# Designing a nanobody against an archaeal DUF3168 domain-containing protein

The target is a DUF3168 domain-containing protein from Archaea, and the binder is a nanobody, numbered sequentially along the chain shown.

Target sequence: MGFYEVYKGFFEAFKTKMEEIEALKQVVLGERFKLAKLPLAIINPTETMISQEHIGSKLRLTVSFDVILVIRETEPEDWFENILTVMASVVDKVLQDRTVNEKCKDIIPVRFMPGEVRFADKMYYGGLIEFRALIFYSP

Starting nanobody: QVQLQESGGGLVQAGGSLRLSCAASGNTGSISGLGWYRQAPGKEREFVAAIYRNGVEVYADSVKGRFTISRDNAKNTVYLQMNSLKPEDTAVYYCASASQDYWGQGTQVTVSS

The two are predicted to dock like this:
């Protein structure tokens, strides 16, 4: 199995996991999308670090990516707990199966940042969760 | 390799505005987004805002409604417009890639009361 199939297989499995979250109405992977339904999760790969302990070892892929959550258009007060609940459900779902359907060795959330998201000239409540996944790869 | 260079920091009175710039050079096609972080004396570095290649902007709750991030793709430059500044915004502001693997050297912002 080549590098592309391993890399893509992980993100497709992660997307499928996110689609199982009842609170999310749309999940997108990659850079191009239309906002159709909220709450939306956007999976943005950022970097993959490649290392090995010794020459001849399996390659260690540290796959970093951001999940940007767009939950609702901004309005005053009273729903911050709802934002946290949706964001936490993403973390909880990932931690229920840290192998992401056997596509990685382990995955951890490394940042959990509630906040505001702007897209298409509108402001939304939501935030960002950064994940880091460990994959061992032998070509 | 990506190099990031901040500019636009300075001294401003509370209620004032500043605009920070972050010019990116090198292999900029390899980064999915650019953002701003800040570090006040005695505090940990914190996220401020980021803008991703797909046009999505993310803001920390502490700066909502006051700060705006924007991008000029022709110049490979990201801007942070900071309005309604408070003394609590006093910090060194750093530009960084979304992966946080590339960092600028920082620019000082001081907001006097």
């Amino acid at each position: 199995m080549g590098f592309y199939e391993v890399y893509k297989g992980f993100f497709e499995a992660f997307k499928t996991k996110m689609e199982e979250i009842e609170a999310l109405k749309q999940v997108v992977l990659g850079e191009r999308f239309k906002l159709a339904k909220l709450p939306l999760a956007i999976i943005n790969p950022t970097e993959t670090m490649i290392s090995q302990e010794h020459i001849g070892s399996k390659l260690r892929l540290t796959v970093s990516f951001d999940v940007i959550l767009v939950i609702r258009e901004t309005e005053p007060e009273d729903w911050f707990e709802n934002i946290l609940t949706v964001m936490a459900s993403v973390v909880d779902k990932v931690l229920q199966d840290r192998t992401v359907n056997e596509k990685c060795k382990d995955i951890i959330p490394v940042r959990f940042m509630p906040g505001e998201v702007r897209f298409a000239d509108k402001m939304y409540y939501g935030g960002l969760i950064e994940f880091r996944a460990l994959i061992f790869y032998s070509p | 390799q990506v190099q990031l260079q901040e500019s636009g920091g300075g001294l401003v009175q509370a209620g004032g505005s500043l605009r920070l710039s972050c010019a990116a050079s090198g292999n900029t096609g390899s980064i999915s987004g650019l953002g701003w972080y800040r570090q006040a004396p005695g505090k940990e570095r914190e996220f401020v805002a980021a803008i991703y290649r797909n046009g999505v902007e993310v803001y920390a709750d502490s700066v909502k409604g006051r700060f705006t991030i924007s991008r000029d793709n022709a110049k490979n430059t990201v801007y942070l417009q900071m309005n309604s500044l408070k003394p609590e915004d006093t910090a060194v502001y750093y530009c960084a890639s979304a992966s946080q693997d590339y960092w600028g050297q920082g620019t000082q912002v001081t907001v006097s009361s």

Every structure and every outcome described here is a model's prediction; nothing was measured in a laboratory.

## Design 1: S32I + Q100Y

Problem: S32, in CDR1, lies at the edge of the target's P45 and T46. Q100, in CDR3, rests on the target's R111 and hydrogen-bonds to its E130. Can both positions take a bulkier, less polar side chain?

Solution: Predicted affinity falls sharply, and the model finds no binding pose it trusts, so there are no new contacts to read. Tyrosine is bulkier than glutamine and may not fit between R111 and E130, but the pair doesn't show which swap does the harm. The starting design remains the baseline.

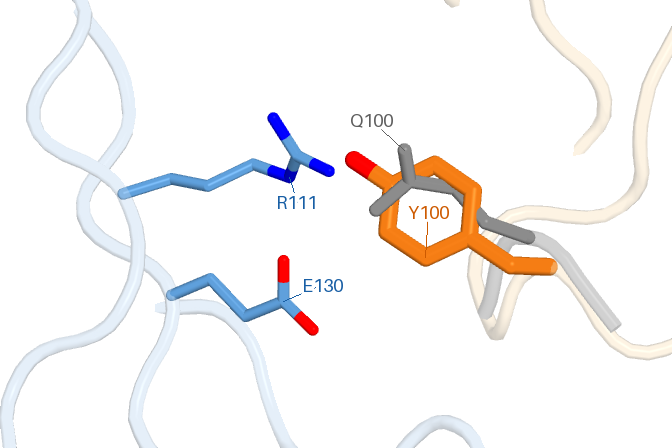
Q100Y near the target's R111 and E130, with the old side chain in gray, the new one in orange and the target in blue. In every panel, a dashed line is a polar contact in that particular model; the description keeps to bonds found in a majority of the models.

## Design 2: Y52F + Y59R

Problem: Y52, in CDR2, packs against the target's N44, D66, I68 and L128 and hydrogen-bonds to D66. Y59, at the end of CDR2, pairs backbone to backbone with the target's E116. What happens when Y52 loses only its hydroxyl while Y59 becomes a long, charged arginine?

Solution: There is a sharp drop in predicted affinity, again without a reliable pose. Phenylalanine cannot make the side-chain hydrogen bond to D66, which is a plausible part of the loss. Y59R changes at the same time, so the blame stays shared. The baseline is unchanged.

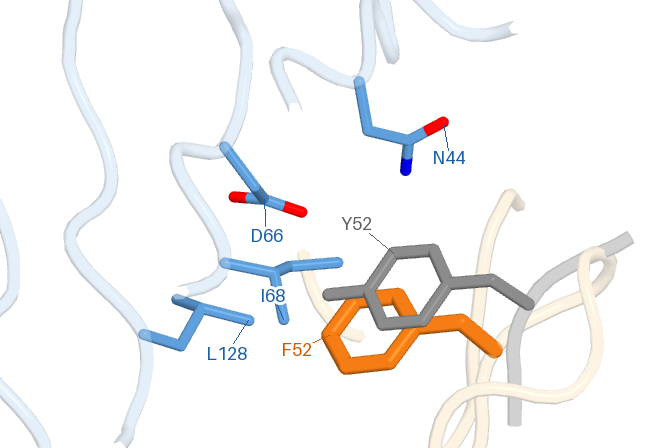
Y52F beside the target's N44, D66, I68 and L128.

## Design 3: Y52G + D101S

Problem: Here Y52 loses its whole side chain. In CDR3, D101 packs on the target's E47 even though both are negatively charged, and serine would remove that clash of charge. Does the relief at 101 make up for the gap at 52?

Solution: It does not: predicted affinity drops steeply and no dependable pose emerges. Glycine offers nothing to cover I68 and L128 or to bond with D66, so the emptied position is the likelier problem, though the two swaps are not separated. The baseline stays put.

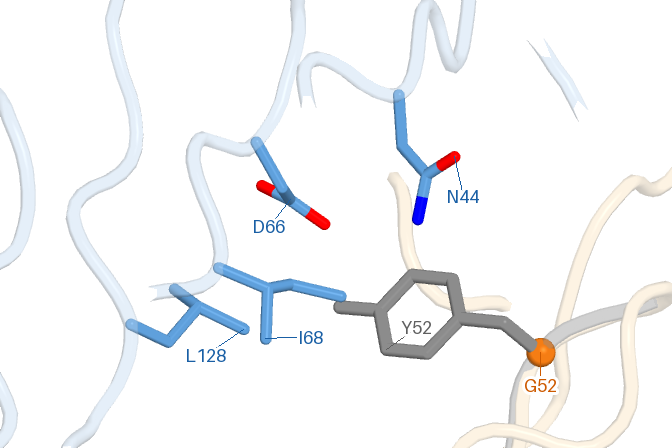
Y52G laid onto the earlier design's pose, near the target's N44, D66, I68 and L128.

## Design 4: R53K

Problem: R53, in CDR2, packs on E31 in a target loop and forms a salt bridge with it. Lysine keeps the positive charge on a differently shaped side chain. Is that enough?

Solution: Predicted affinity is essentially unchanged, although K53 holds no lasting contact with the target. Elsewhere, V58 now packs on L128 and Q100 hydrogen-bonds to R111. Those gains may offset the lost salt bridge, or the bridge may count for little at this exposed spot. The swap is not carried forward.

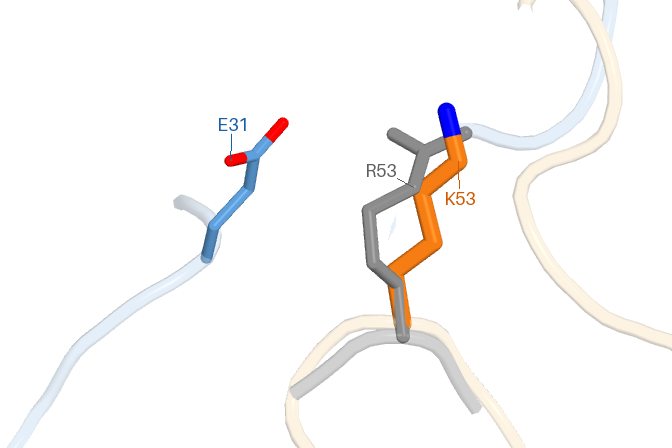
R53K near the target's E31.

## Design 5: N54R + S99T

Problem: N54, in CDR2, packs on the target's E31. S99, in CDR3, packs on E47 and hydrogen-bonds to it. Arginine brings length and positive charge to the first site, while threonine adds a methyl group at the second. Does the interface accept both?

Solution: The model predicts a much lower affinity and offers no pose worth trusting. Charge alone doesn't account for this, since arginine should suit the acidic E31. The contacts leave the cause open, and either swap could be responsible. The baseline is kept.

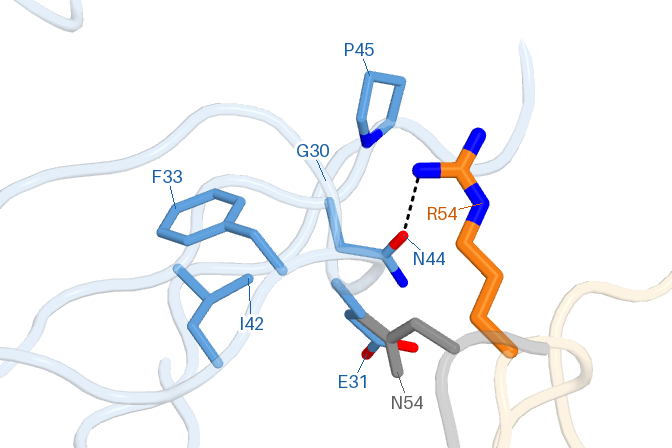
N54R among the target's G30, E31, F33, I42, N44 and P45.

## Design 6: S30T + S32P

Problem: Both CDR1 serines sit at the margin of the interface, S30 grazing the target's T46 and S32 grazing P45 and T46. Can slightly larger side chains make more of this edge?

Solution: Predicted affinity hardly moves. P32 now packs on T46, but T30 has no stable contact, and D101 in CDR3 loses its packing on E47. A small gain and a small loss may simply cancel. Neither swap joins the baseline.

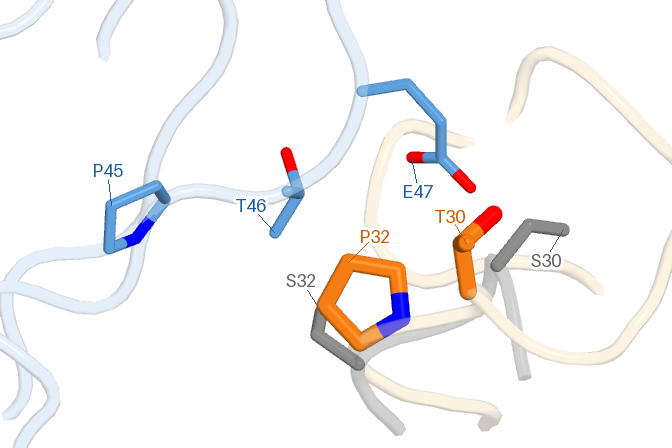
S30T and S32P near the target's P45, T46 and E47.

## Design 7: S99G + D101Y

Problem: CDR3 meets the target's E47 through S99, which packs on it and hydrogen-bonds to it, and through D101, which packs there despite the matching negative charge. What if S99 gives up its side chain and D101 becomes a neutral aromatic?

Solution: Predicted affinity rises sharply, and both swaps enter the baseline. G99 and Y101 each hydrogen-bond to E47 through their backbones, and Y101 also packs on E47 and M49. S97 gains a hydrogen bond to E47, and V58 packs on L128. Removing a negative charge facing E47 while adding a ring against M49 probably helps, but the share owed to S99G is unknown.

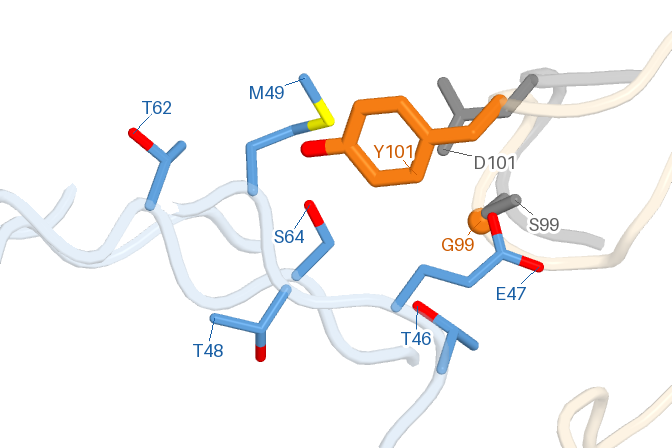
S99G and D101Y near the target's T46, E47, T48, M49, T62 and S64.

## Design 8: I31L + Y59I

Problem: I31, in CDR1, only brushes the target's E47. Y59 now packs on M123 as well as pairing with E116 through its backbone. Can a branched aliphatic side chain replace the aromatic ring at 59?

Solution: Predicted affinity falls. L31 touches E47 as lightly as before, and I59 keeps the backbone pairing but loses M123. The missing ring is the likelier cause, given how little changes at 31. The baseline stands.

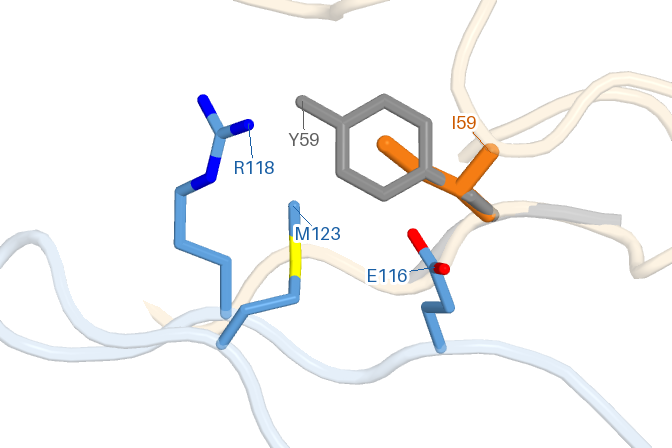
Y59I near the target's E116, R118 and M123.

## Design 9: E57T + G99S

Problem: E57, in CDR2, pairs with the target's R118 backbone to backbone and packs on its side chain. G99 hydrogen-bonds to E47 through its backbone. What follows if 57 loses its charge and 99 returns to serine?

Solution: The result is a steep fall in predicted affinity, with no pose the model can stand behind. Threonine cannot offer the negative charge that suits R118, which may matter here. With G99S in the same design, that remains a guess. Nothing is carried forward.

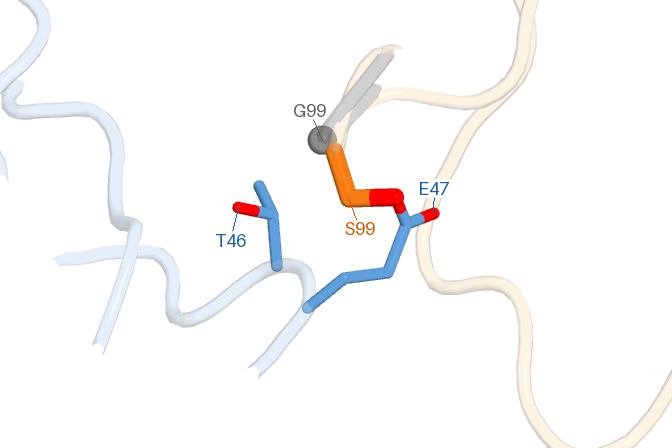
G99S laid onto the earlier design's pose, near the target's T46 and E47.

## Design 10: Y59H

Problem: This design changes Y59 alone. Histidine is also aromatic, but smaller and more polar. Will it still cover M123?

Solution: Predicted affinity goes down. H59 keeps its backbone pairing with E116 but no longer packs on M123, and a new hydrogen bond from N54 to the target's N44 doesn't rescue the design. A smaller, more polar ring seems a poorer match for the greasy methionine. Y59 stays in the baseline.

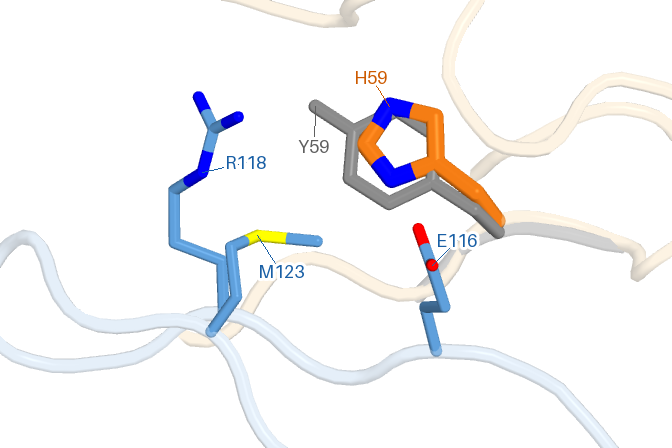
Y59H near the target's E116, R118 and M123.

## Design 11: R53Y + V58N

Problem: R53 has its salt bridge to E31, and V58, in CDR2, packs on the target's I68 and L128. How does the interface respond to an aromatic at 53 and a polar amide at 58?

Solution: Predicted affinity collapses, and no credible pose is found. Asparagine is a poor chemical match for the hydrophobic I68 and L128, so V58N is a reasonable suspect, but R53Y cannot be cleared. The baseline does not change.

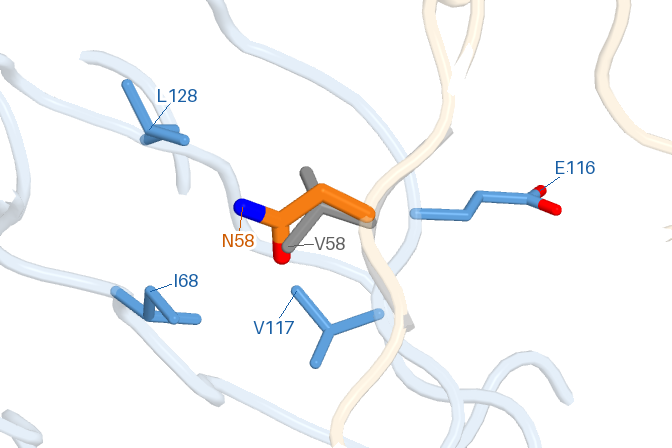
V58N laid onto the earlier design's pose, near the target's I68, E116, V117 and L128.

## Design 12: G55D + Y59F

Problem: G55, in CDR2, just grazes the target's R118 and F119, while Y59 packs on M123. Does a negative charge help at 55, and can 59 do without its hydroxyl?

Solution: Predicted affinity rises, and both swaps are carried forward. F59 keeps both the E116 pairing and the M123 packing, D55 still only grazes its neighbors, and N54 gains a hydrogen bond to N44. A fully nonpolar ring probably suits M123, though the credit can't be divided between the swaps.

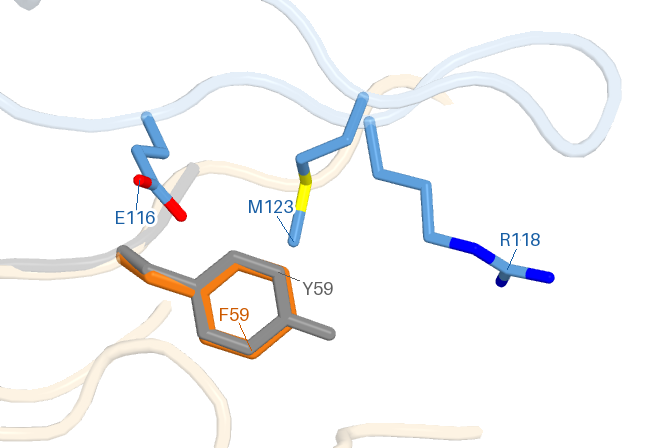
Y59F near the target's E116, R118 and M123.

## Design 13: V58I

Problem: V58 packs on the target's I68 and L128. Is there room for one more carbon?

Solution: Yes, and predicted affinity climbs again. I58 packs on V117, G127 and L128, while neighboring V56 picks up I42. The larger hydrophobic side chain likely fills this greasy patch better. As the only swap, V58I earns the credit and joins the baseline.

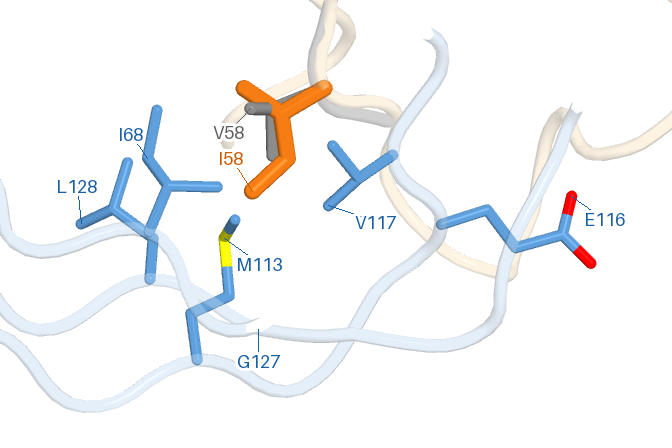
V58I near the target's I68, M113, E116, V117, G127 and L128.

## Design 14: I58L

Problem: Leucine has the same number of carbons as isoleucine, branched at a different point. Does shape matter at 58, or only size?

Solution: Predicted affinity falls. L58 still packs on L128 but loses V117 and G127. With size and polarity nearly equal, the difference in branching is the likely reason. I58 stays.

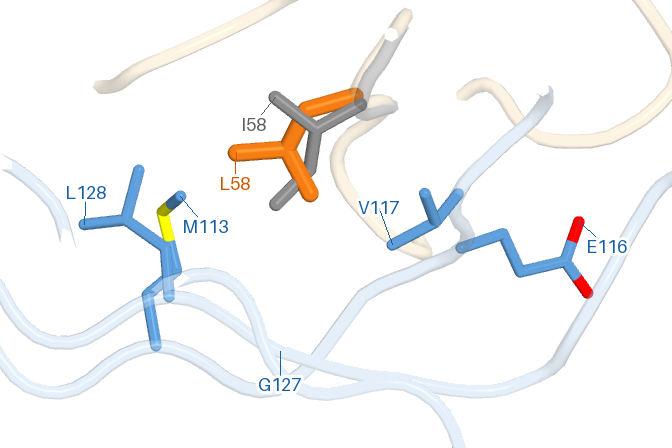
I58L near the target's M113, E116, V117, G127 and L128.

## Design 15: F59Y + G99S

Problem: Two carried-forward positions go back to their starting residues. F59 packs on M123 and pairs with E116, and G99 hydrogen-bonds to E47 through its backbone. Are the originals just as good in the improved design?

Solution: They are not, as predicted affinity falls. Y59 loses M123. S99 packs on E47 and hydrogen-bonds to it, yet S97 and Q100 lose their own hydrogen bonds to E47, and D55 loses a salt bridge to R32. The hydroxyl at 59 may sit poorly beside M123, but the swaps are not separated. The baseline holds.

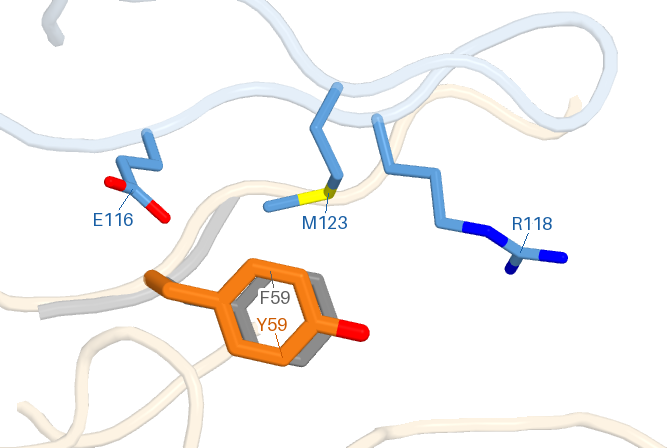
F59Y near the target's E116, R118 and M123.

## Design 16: N54Y + G99S

Problem: N54 now packs on the target's R32 and hydrogen-bonds to N44. Could a large aromatic reach further, with serine back at 99?

Solution: Predicted affinity falls sharply despite many new contacts. Y54 packs on V28, G30, F33 and I42 and hydrogen-bonds to the backbone of G30 and E31, while S99 packs on and bonds to E47. But Y52 loses N44 and D66, including its hydrogen bond. The bulk of Y54 may disturb Y52, although G99S could contribute. The baseline is unchanged.

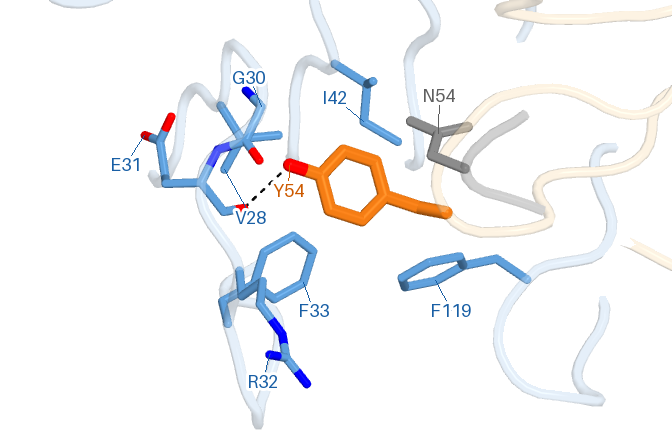
N54Y near the target's V28, G30, E31, R32, F33, I42 and F119.

## The final design

The best design overall is the one reached with V58I. It carries S99G + D101Y + G55D + Y59F + V58I, and its predicted affinity is far above the starting design's.

Final nanobody: QVQLQESGGGLVQAGGSLRLSCAASGNTGSISGLGWYRQAPGKEREFVAAIYRNDVEIFADSVKGRFTISRDNAKNTVYLQMNSLKPEDTAVYYCASAGQYYWGQGTQVTVSS

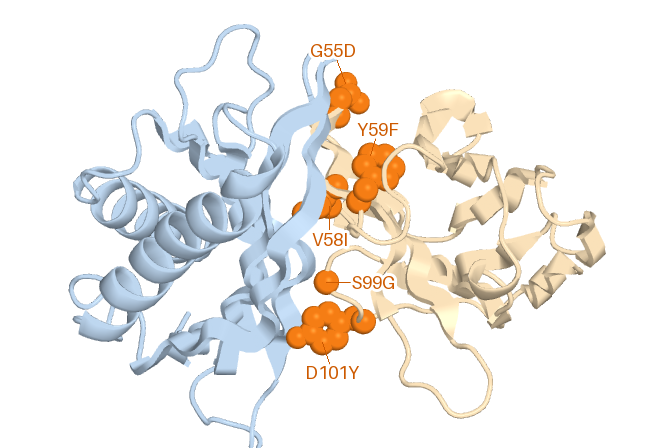
The whole final complex, with the target in pale blue, the nanobody in pale orange and the side chains that differ from the start as orange spheres.

## What this target wants from a binder

The predictions favor a CDR2 that lies along the target's strands. Position 58 wants a hydrophobic side chain that fills the patch around V117, G127 and L128: isoleucine does better than valine or leucine. Position 59 wants a nonpolar aromatic against M123. Histidine alone lowers predicted affinity, and isoleucine and arginine fare poorly in paired swaps.

Tyrosine at 52, which reaches D66, looks worth keeping, as does glutamate at 57, which faces R118. Both were changed only alongside other residues, so that advice is tentative. The same doubt covers N54, where arginine and tyrosine both accompany sharp falls. Position 53 tolerates lysine.

In CDR3, the target's E47 favors backbone hydrogen bonds and no acidic side chain opposite it. Glycine at 99 with tyrosine at 101 is the pairing to start from, and every design that returns serine to 99 does worse, though always with a second swap. Q100, which bonds to E130, is best left alone until it is tested singly.

Above all, avoid polar groups against the hydrophobic patch, negative charge beside E47, and bulk that gains new contacts at the expense of Y52.